# A minibinder against the protein component of bacterial ribonuclease P

A surface crowded with arginines poses an awkward chemical problem. Its charges are well served by water, and a binder that covers them must compensate for the water it displaces while also fitting the aromatic and aliphatic groups between them. The site considered here, on the protein component of bacterial ribonuclease P, is such a surface.

Target sequence: MPRRARLGRGTELTACWEEGRKLRTPSLDLAWRANQAGHPRLGIVVPRFQQTAVARNRLRRRLREVLRRGPLHTLPPVDLVVRAKRTAYAASFAVLRAELTEATARIA

Starting binder, 75 residues long: QREATPEEKEEFEDLMIEFKITLAEKGLNGGAGKAVTKALQEMFKTDPKEALRLLRRLLFFLDPDGYYLANDDDQ

Predicted complex (target, then binder):
Amino acid sequence: MPRRARLGRGTELTACWEEGRKLRTPSLDLAWRANQAGHPRLGIVVPRFQQTAVARNRLRRRLREVLRRGPLHTLPPVDLVVRAKRTAYAASFAVLRAELTEATARIA
Amino acid sequence: QREATPEEKEEFEDLMIEFKITLAEKGLNGGAGKAVTKALQEMFKTDPKEALRLLRRLLFFLDPDGYYLANDDDQ
């Protein structure tokens, strides 16, 4: 995922969560708001949920890849935070892709 | 006081994001929540292990299903 498309992990990410509109899917919680950057900026949050570091990093990479392949190119200029639920650790790539594709289409 | 390890820095960043999100979800992200956040950040500069222990306990208190408590090594 391009560096300019990454939402900073500090104040900008949490402000998007605190101030943004919410969307919920079976595996994910999403928060989004319009931005002034002129392009999508994406943040990914993967809570530990007693999973190994390897499993958490794998899930983070899968979510990043799904976003890079589709939503990054179709979203309007919004900040979007994607937070994994516990169930996301068990979800297939296809399920995550379907959920994110459908959810981000609602933002457009 | 000692400098945090790379692993401690990564964990603290991740857990602070979860802490701020959890505070917001519970409506606890006002002045007191911000003060606790600041206090944790300052503590991490001088005692990373204790700051991480406290942050895990606070997260467990706020979201027990999140499983933020450490293993026996943190007792």
């Amino acid at each position: 995922m391009p560096r300019r498309a990454r939402l900073g992990r500090g104040t900008e990410l949490t402000a998007c969560w605190e101030e943004g509109r919410k969307l919920r899917t079976p595996s994910l919680d999403l928060a989004w708001r319009a931005n002034q950057a002129g392009h999508p900026r994406l943040g990914i949050v993967v809570p530990r949920f007693q999973q190994t570091a390897v499993a958490r990093n794998r899930l983070r990479r899968r979510l990043r890849e799904v976003l890079r392949r589709g939503p990054l190119h179709t979203l309007p200029p919004v900040d979007l935070v994607v937070r994994a639920k516990r169930t996301a650790y068990a979800a297939s790539f296809a399920v995550l892709r379907a959920e994110l594709t459908e959810a981000t289409a609602r933002i457009a | 006081q000692r400098e945090a390890t790379p692993e401690e820095k990564e964990e603290f960043e991740d857990l602070m994001i979860e802490f701020k999100i959890t505070l917001a979800e519970k409506g606890l992200n006002g002045g007191a929540g911000k003060a606790v956040t600041k206090a944790l950040q300052e503590m991490f500069k001088t005692d990373p292990k204790e700051a991480l222990r406290l942050l895990r306990r606070l997260l467990f208190f706020l979201d027990p299903d999140g499983y933020y408590l450490a293993n026996d090594d943190d007792q």

All structures and binding changes described here were predicted by computation, and none was observed in an experiment. Each step made one replacement in the template, meaning the best design up to that point. Target residues are always labelled as such, and all other residues belong to the binder.

## The first helix beside the target's tryptophan

In step 1, E25D left the predicted stability of the complex about the same. Glutamate had hydrogen-bonded to target W17, rested against it and formed a salt bridge with target R24. Aspartate, one methylene shorter, kept the tryptophan contacts without the bridge, which suggested that this particular ion pair was dispensable. The template kept E25.

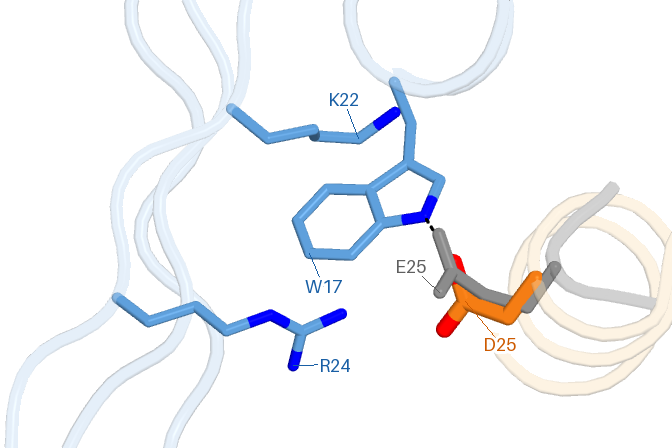
E25D beside target W17, K22 and R24, with the old side chain gray, the new one orange and target residues blue. In every panel, a dashed line is a polar contact in that particular model; the text follows the consensus of the predictions, so the two can differ.

## The loop facing target F49 and R86

Step 2, G66N, was predicted to stabilize the complex greatly. Glycine had only grazed target F49 and R86, whereas asparagine settled against the phenylalanine ring. Giving the loop a side chain here apparently outweighed the loss of a salt bridge between E18 and target R83. This variant became the template.

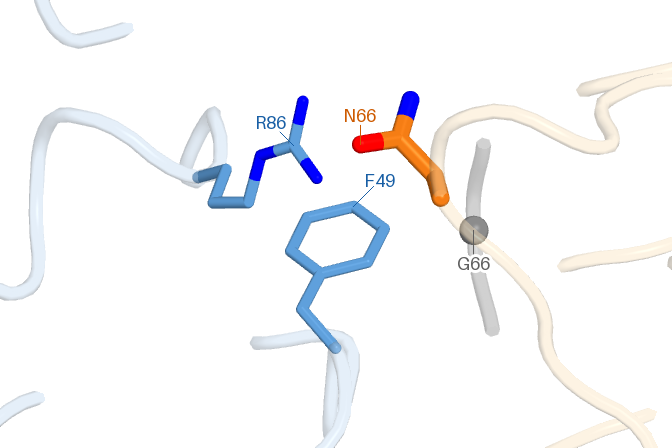
G66N with target F49 and R86.

In step 3, D65I was predicted to destabilize the complex severely and was discarded. The backbone hydrogen bond from D65 to target R86 gave way to simple packing, and N66 left target F49. Farther off, I17 lost target V45, I21 lost target R83, and binder R56 approached the like charge of target R48. Although some new contacts formed, the branched, nonpolar residue seemed to disturb how the whole binder sat.

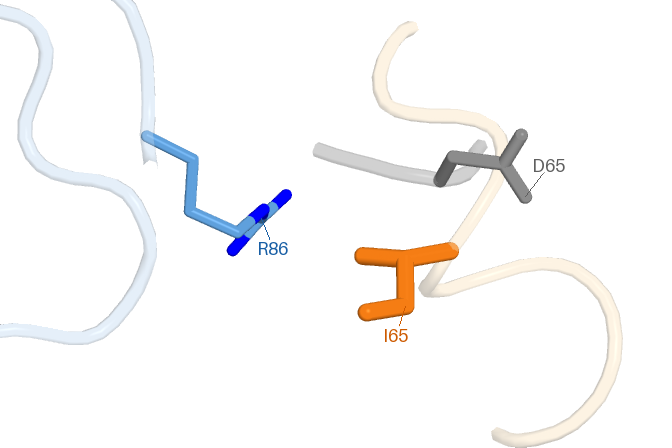
D65I next to target R86.

N66M, in step 4, brought a large predicted destabilization, so N66 stayed. Methionine lay against target F49 just as asparagine had, leaving the contacts unable to explain the difference. A compact polar group may have suited this loop better than a long, flexible one.

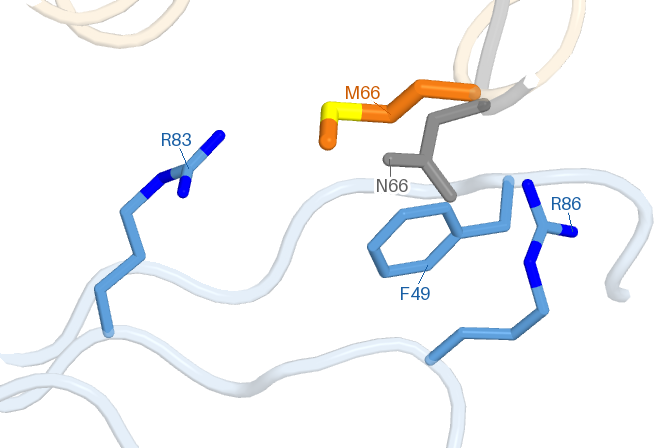
N66M among target F49, R83 and R86.

## Along the face of the first helix

Step 5 introduced K20Q, with no appreciable change in predicted stability. Both side chains leaned on target T14, so the contact probably depended on the methylene stem they share more than on lysine's charge. The template retained K20.

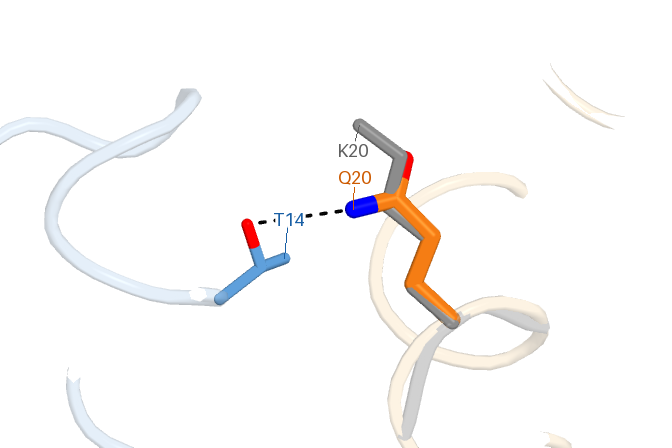
K20Q beside target T14.

With E13K in step 6, the complex was predicted to be strongly destabilized. Glutamate had formed a salt bridge with target R9, while lysine hardly reached that residue. Exchanging attraction for repulsion was the likely cost, and E13 was kept.

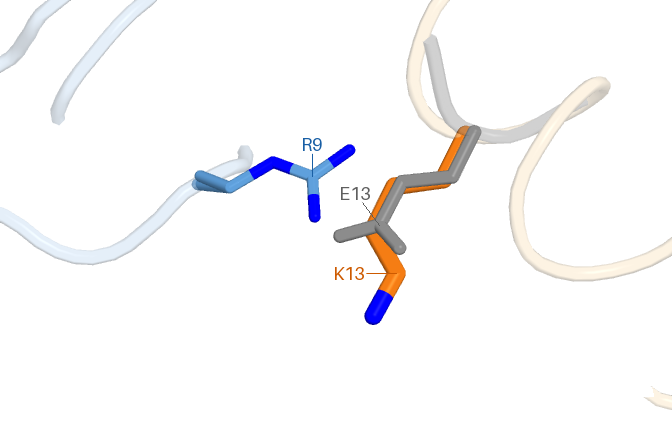
E13K facing target R9.

Step 7, I21M, was predicted to stabilize the complex and was carried forward. Methionine preserved isoleucine's packing against target W17, V45 and R83, and its backbone gained a hydrogen bond to the tryptophan. Meanwhile E25 gave up its own hydrogen bond to that ring and switched its salt bridge from target R24 to target R83. An unbranched side chain may have let the helix settle more comfortably.

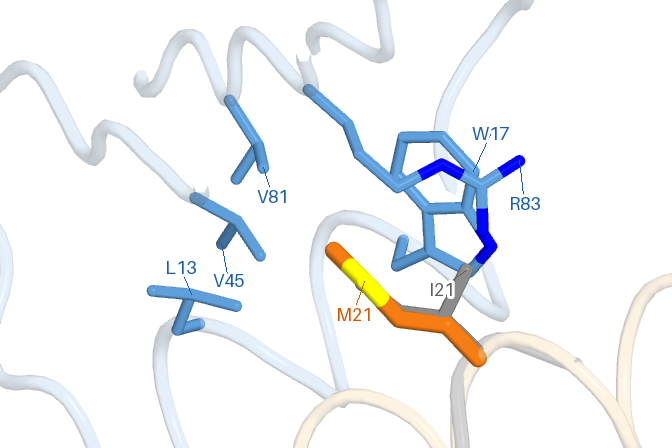
I21M among target L13, W17, V45, V81 and R83.

In step 8, E18Y was predicted to destabilize the complex substantially and was set aside. Tyrosine kept glutamate's contact with target P47 and added packing against target R83, but the M21 backbone lost its bond to target W17. The ring may have displaced the helix, and removing an acid near so many arginines may also have hurt.

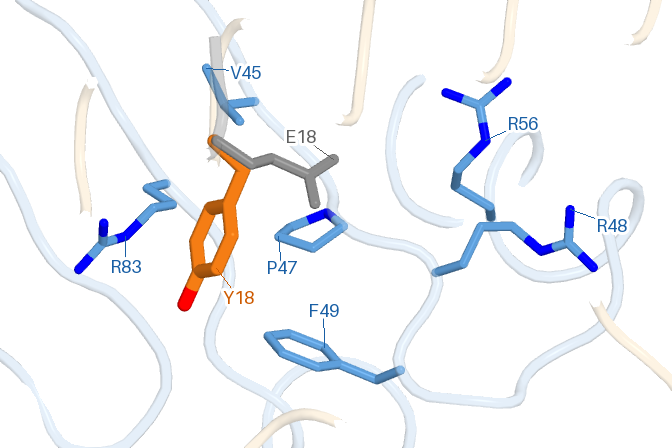
E18Y with target V45, P47, R48, F49, R56 and R83.

## Around target R86 and R83

Step 9 made N66D, which was predicted to destabilize the complex and was not adopted. Aspartate maintained the packing on target F49 and added a salt bridge with target R86, so the contacts alone did not account for the result. An ion pair does not always repay the cost of taking its charges out of water.

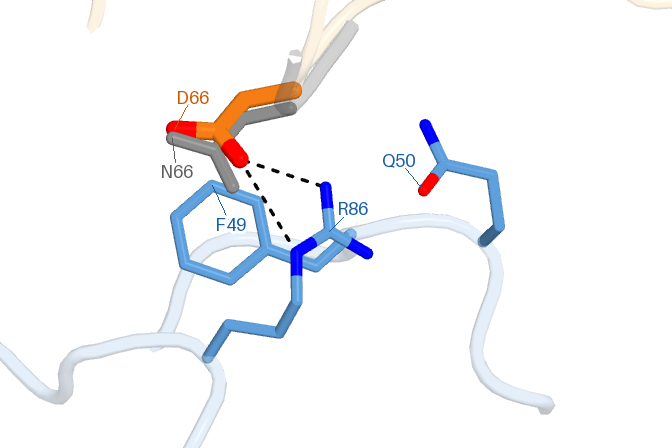
N66D near target F49, Q50 and R86.

For E25R, step 10, the prediction was a large destabilization, and the template was unchanged. Glutamate had rested on target W17 and paired with target R83, despite lying near the like charge of target D29. The arginine variant could not be placed reliably, so its contacts were unknown. Repulsion from the target's basic residues was one plausible cause.

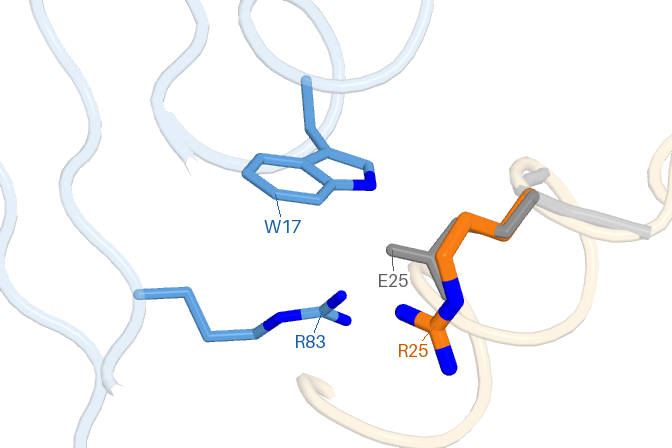
E25R laid onto the earlier design's pose, with target W17 and R83.

## The third helix, away from the contact surface

In step 11, F60H was predicted to stabilize the complex, and it joined the template. Neither residue made a lasting contact with the target. Elsewhere, Y67 gained a hydrogen bond to target R83, while E25 moved its salt bridge from that arginine to target K22. Any benefit was presumably indirect, perhaps through the way the third helix positioned the loop that follows it.

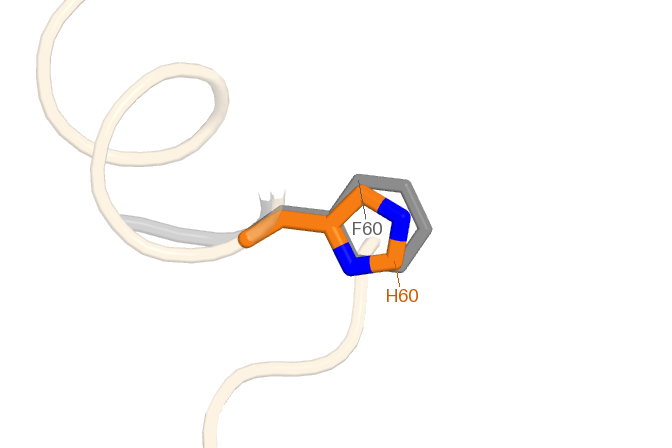
F60H, with no target residue close enough to be drawn.

## The end of the first helix and the distant loop

Step 12, E25F, was predicted to destabilize the complex heavily and was dropped. In the current template, glutamate hydrogen-bonded to target W17, lay against it and paired with target K22 and R24. Phenylalanine touched all of these, plus target D29, but could supply none of the polar bonds, and K20 lost target T14. Broader packing appeared to be a poor substitute for a carboxylate.

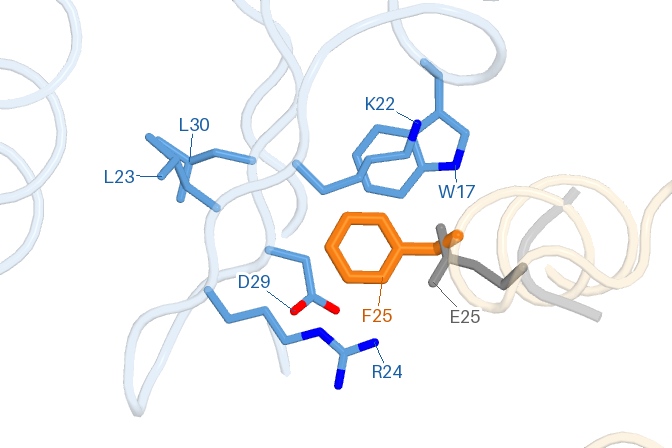
E25F with target W17, K22, L23, R24, D29 and L30.

A large predicted destabilization followed A24G in step 13, so alanine remained. Its methyl group had rested against target E18, and glycine made no persistent contact. The M21 backbone bond and E25 packing at target W17 disappeared too. Glycine probably cost both a close fit and some helix stability.

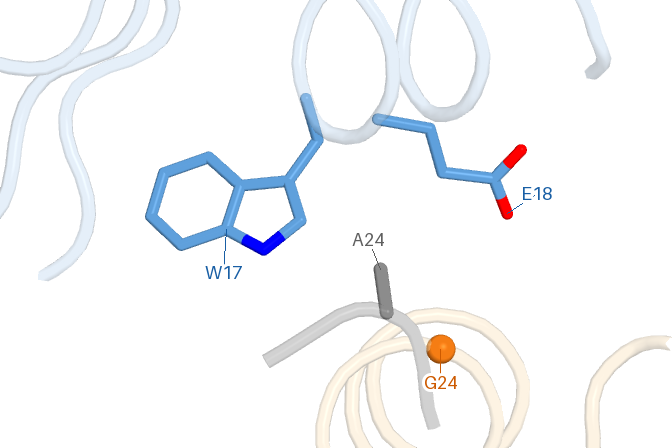
A24G beside target W17 and E18.

Step 14 tried N66D on the template that now carried H60, and predicted stability was essentially unchanged. Aspartate retained the packing on target F49 and the backbone hydrogen bond to target R86, adding a salt bridge with the latter. N66 stayed, but comparison with step 9 showed that one replacement could fare differently in different backgrounds.

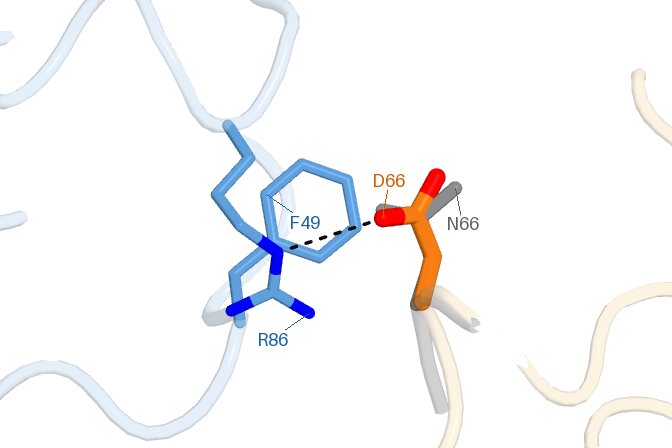
N66D beside target F49 and R86.

In step 15, A24L was predicted to destabilize the complex sharply and was not kept. Leucine still touched target E18, yet M21 lost its backbone bond to target W17, and E25 lost both its packing there and its bridge to target K22. Taken with the glycine result, this suggested a space suited to a methyl group.

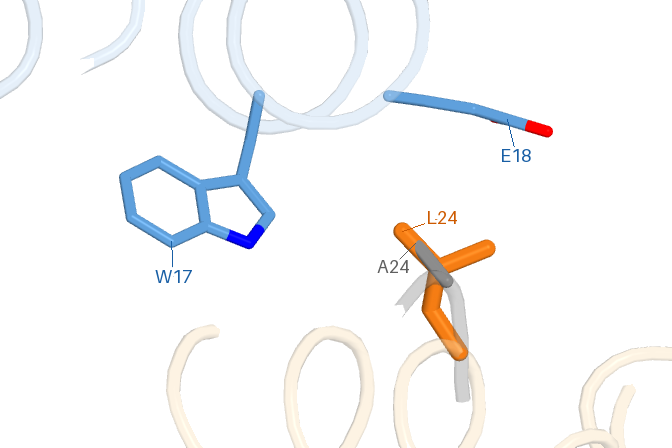
A24L near target W17 and E18.

N66S, step 16, was predicted to be strongly destabilizing, leaving the template as it was. Serine still met target F49, but the backbone hydrogen bond to target R86 passed from position 66 to D65. Y67 also came away from target F49, and M21 lost its bond to target W17. Polarity alone seemed insufficient without the size and shape that asparagine and aspartate share.

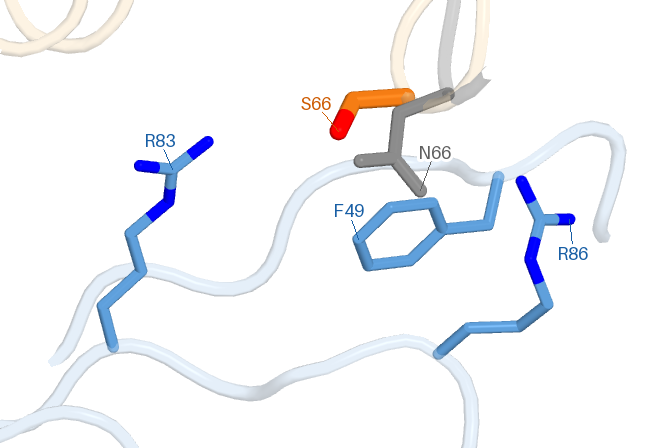
N66S with target F49, R83 and R86.

## The first helix and its adjoining turn

Step 17 applied E18Y to the present template and was predicted to destabilize the complex greatly, so E18 stayed. Tyrosine extended the contact with target P47 to target F49 and R83. However, the hydrogen bonds from M21 to target W17 and from Y67 to target R83 were lost. As in step 8, the ring seemed to gain contacts at its neighbours' expense.

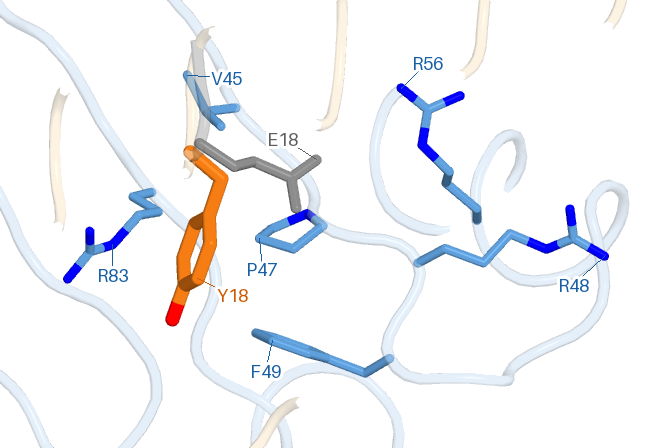
E18Y among target V45, P47, R48, F49, R56 and R83.

In step 18, E25I produced a severe predicted destabilization and was rejected. Isoleucine kept the packing against target W17, without the hydrogen bond or the bridges to target K22 and R24. K20 lost target T14, and new contacts around target R48 apparently failed to compensate. This again pointed to a need for an acid at position 25.

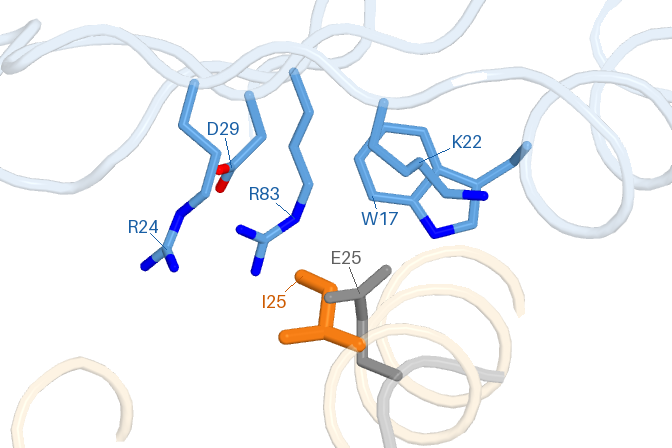
E25I with target W17, K22, R24, D29 and R83.

Step 19, N29R, was predicted to destabilize the complex and was not retained. Both residues merely brushed target E18, so local contacts offered little explanation. The M21 backbone bond and E25 packing at target W17 were lost, and E25 exchanged target K22 for target R83, hinting at an indirect shift of the helix.

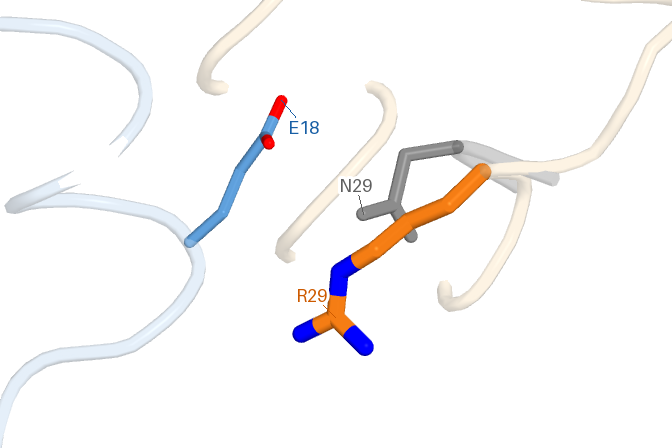
N29R near target E18.

## The interface as a whole

The best design was the template established in step 11, G66N+I21M+F60H. Together these replacements were predicted to stabilize the complex greatly relative to the start, and the interface was modelled with confidence.

Final binder: QREATPEEKEEFEDLMIEFKMTLAEKGLNGGAGKAVTKALQEMFKTDPKEALRLLRRLLHFLDPDNYYLANDDDQ

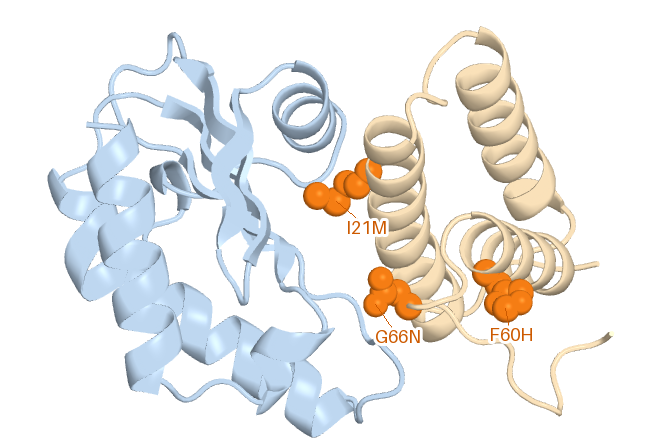
The final complex, with the target pale blue, the binder pale orange and the side chains of G66N+I21M+F60H as orange spheres.

The predictions favored a first helix with a nonpolar centre flanked by acids. Methionine at 21 covered target W17, V45 and R83, with a small alanine at 24 against target E18. Position 25 called for a carboxylate near target W17, K22 and R24, and glutamate was preferred to lysine at 13 and to tyrosine at 18. Position 20 accepted lysine or glutamine. D14 paired with target R9 and R56, and I17 lay against target R9, though neither was varied.

In the loop, the predictions favored aspartate at 65 and asparagine at 66, where aspartate was the nearest alternative, with Y67 and Y68 resting on target F49 and Q50 respectively. Histidine was preferred at 60, away from the contact surface. The changes to avoid were positive charge at 13, 25 or 29, nonpolar replacements at 25, 65 or 66, extra bulk at 18 or 24, and shrinking the side chain at 24 or 66.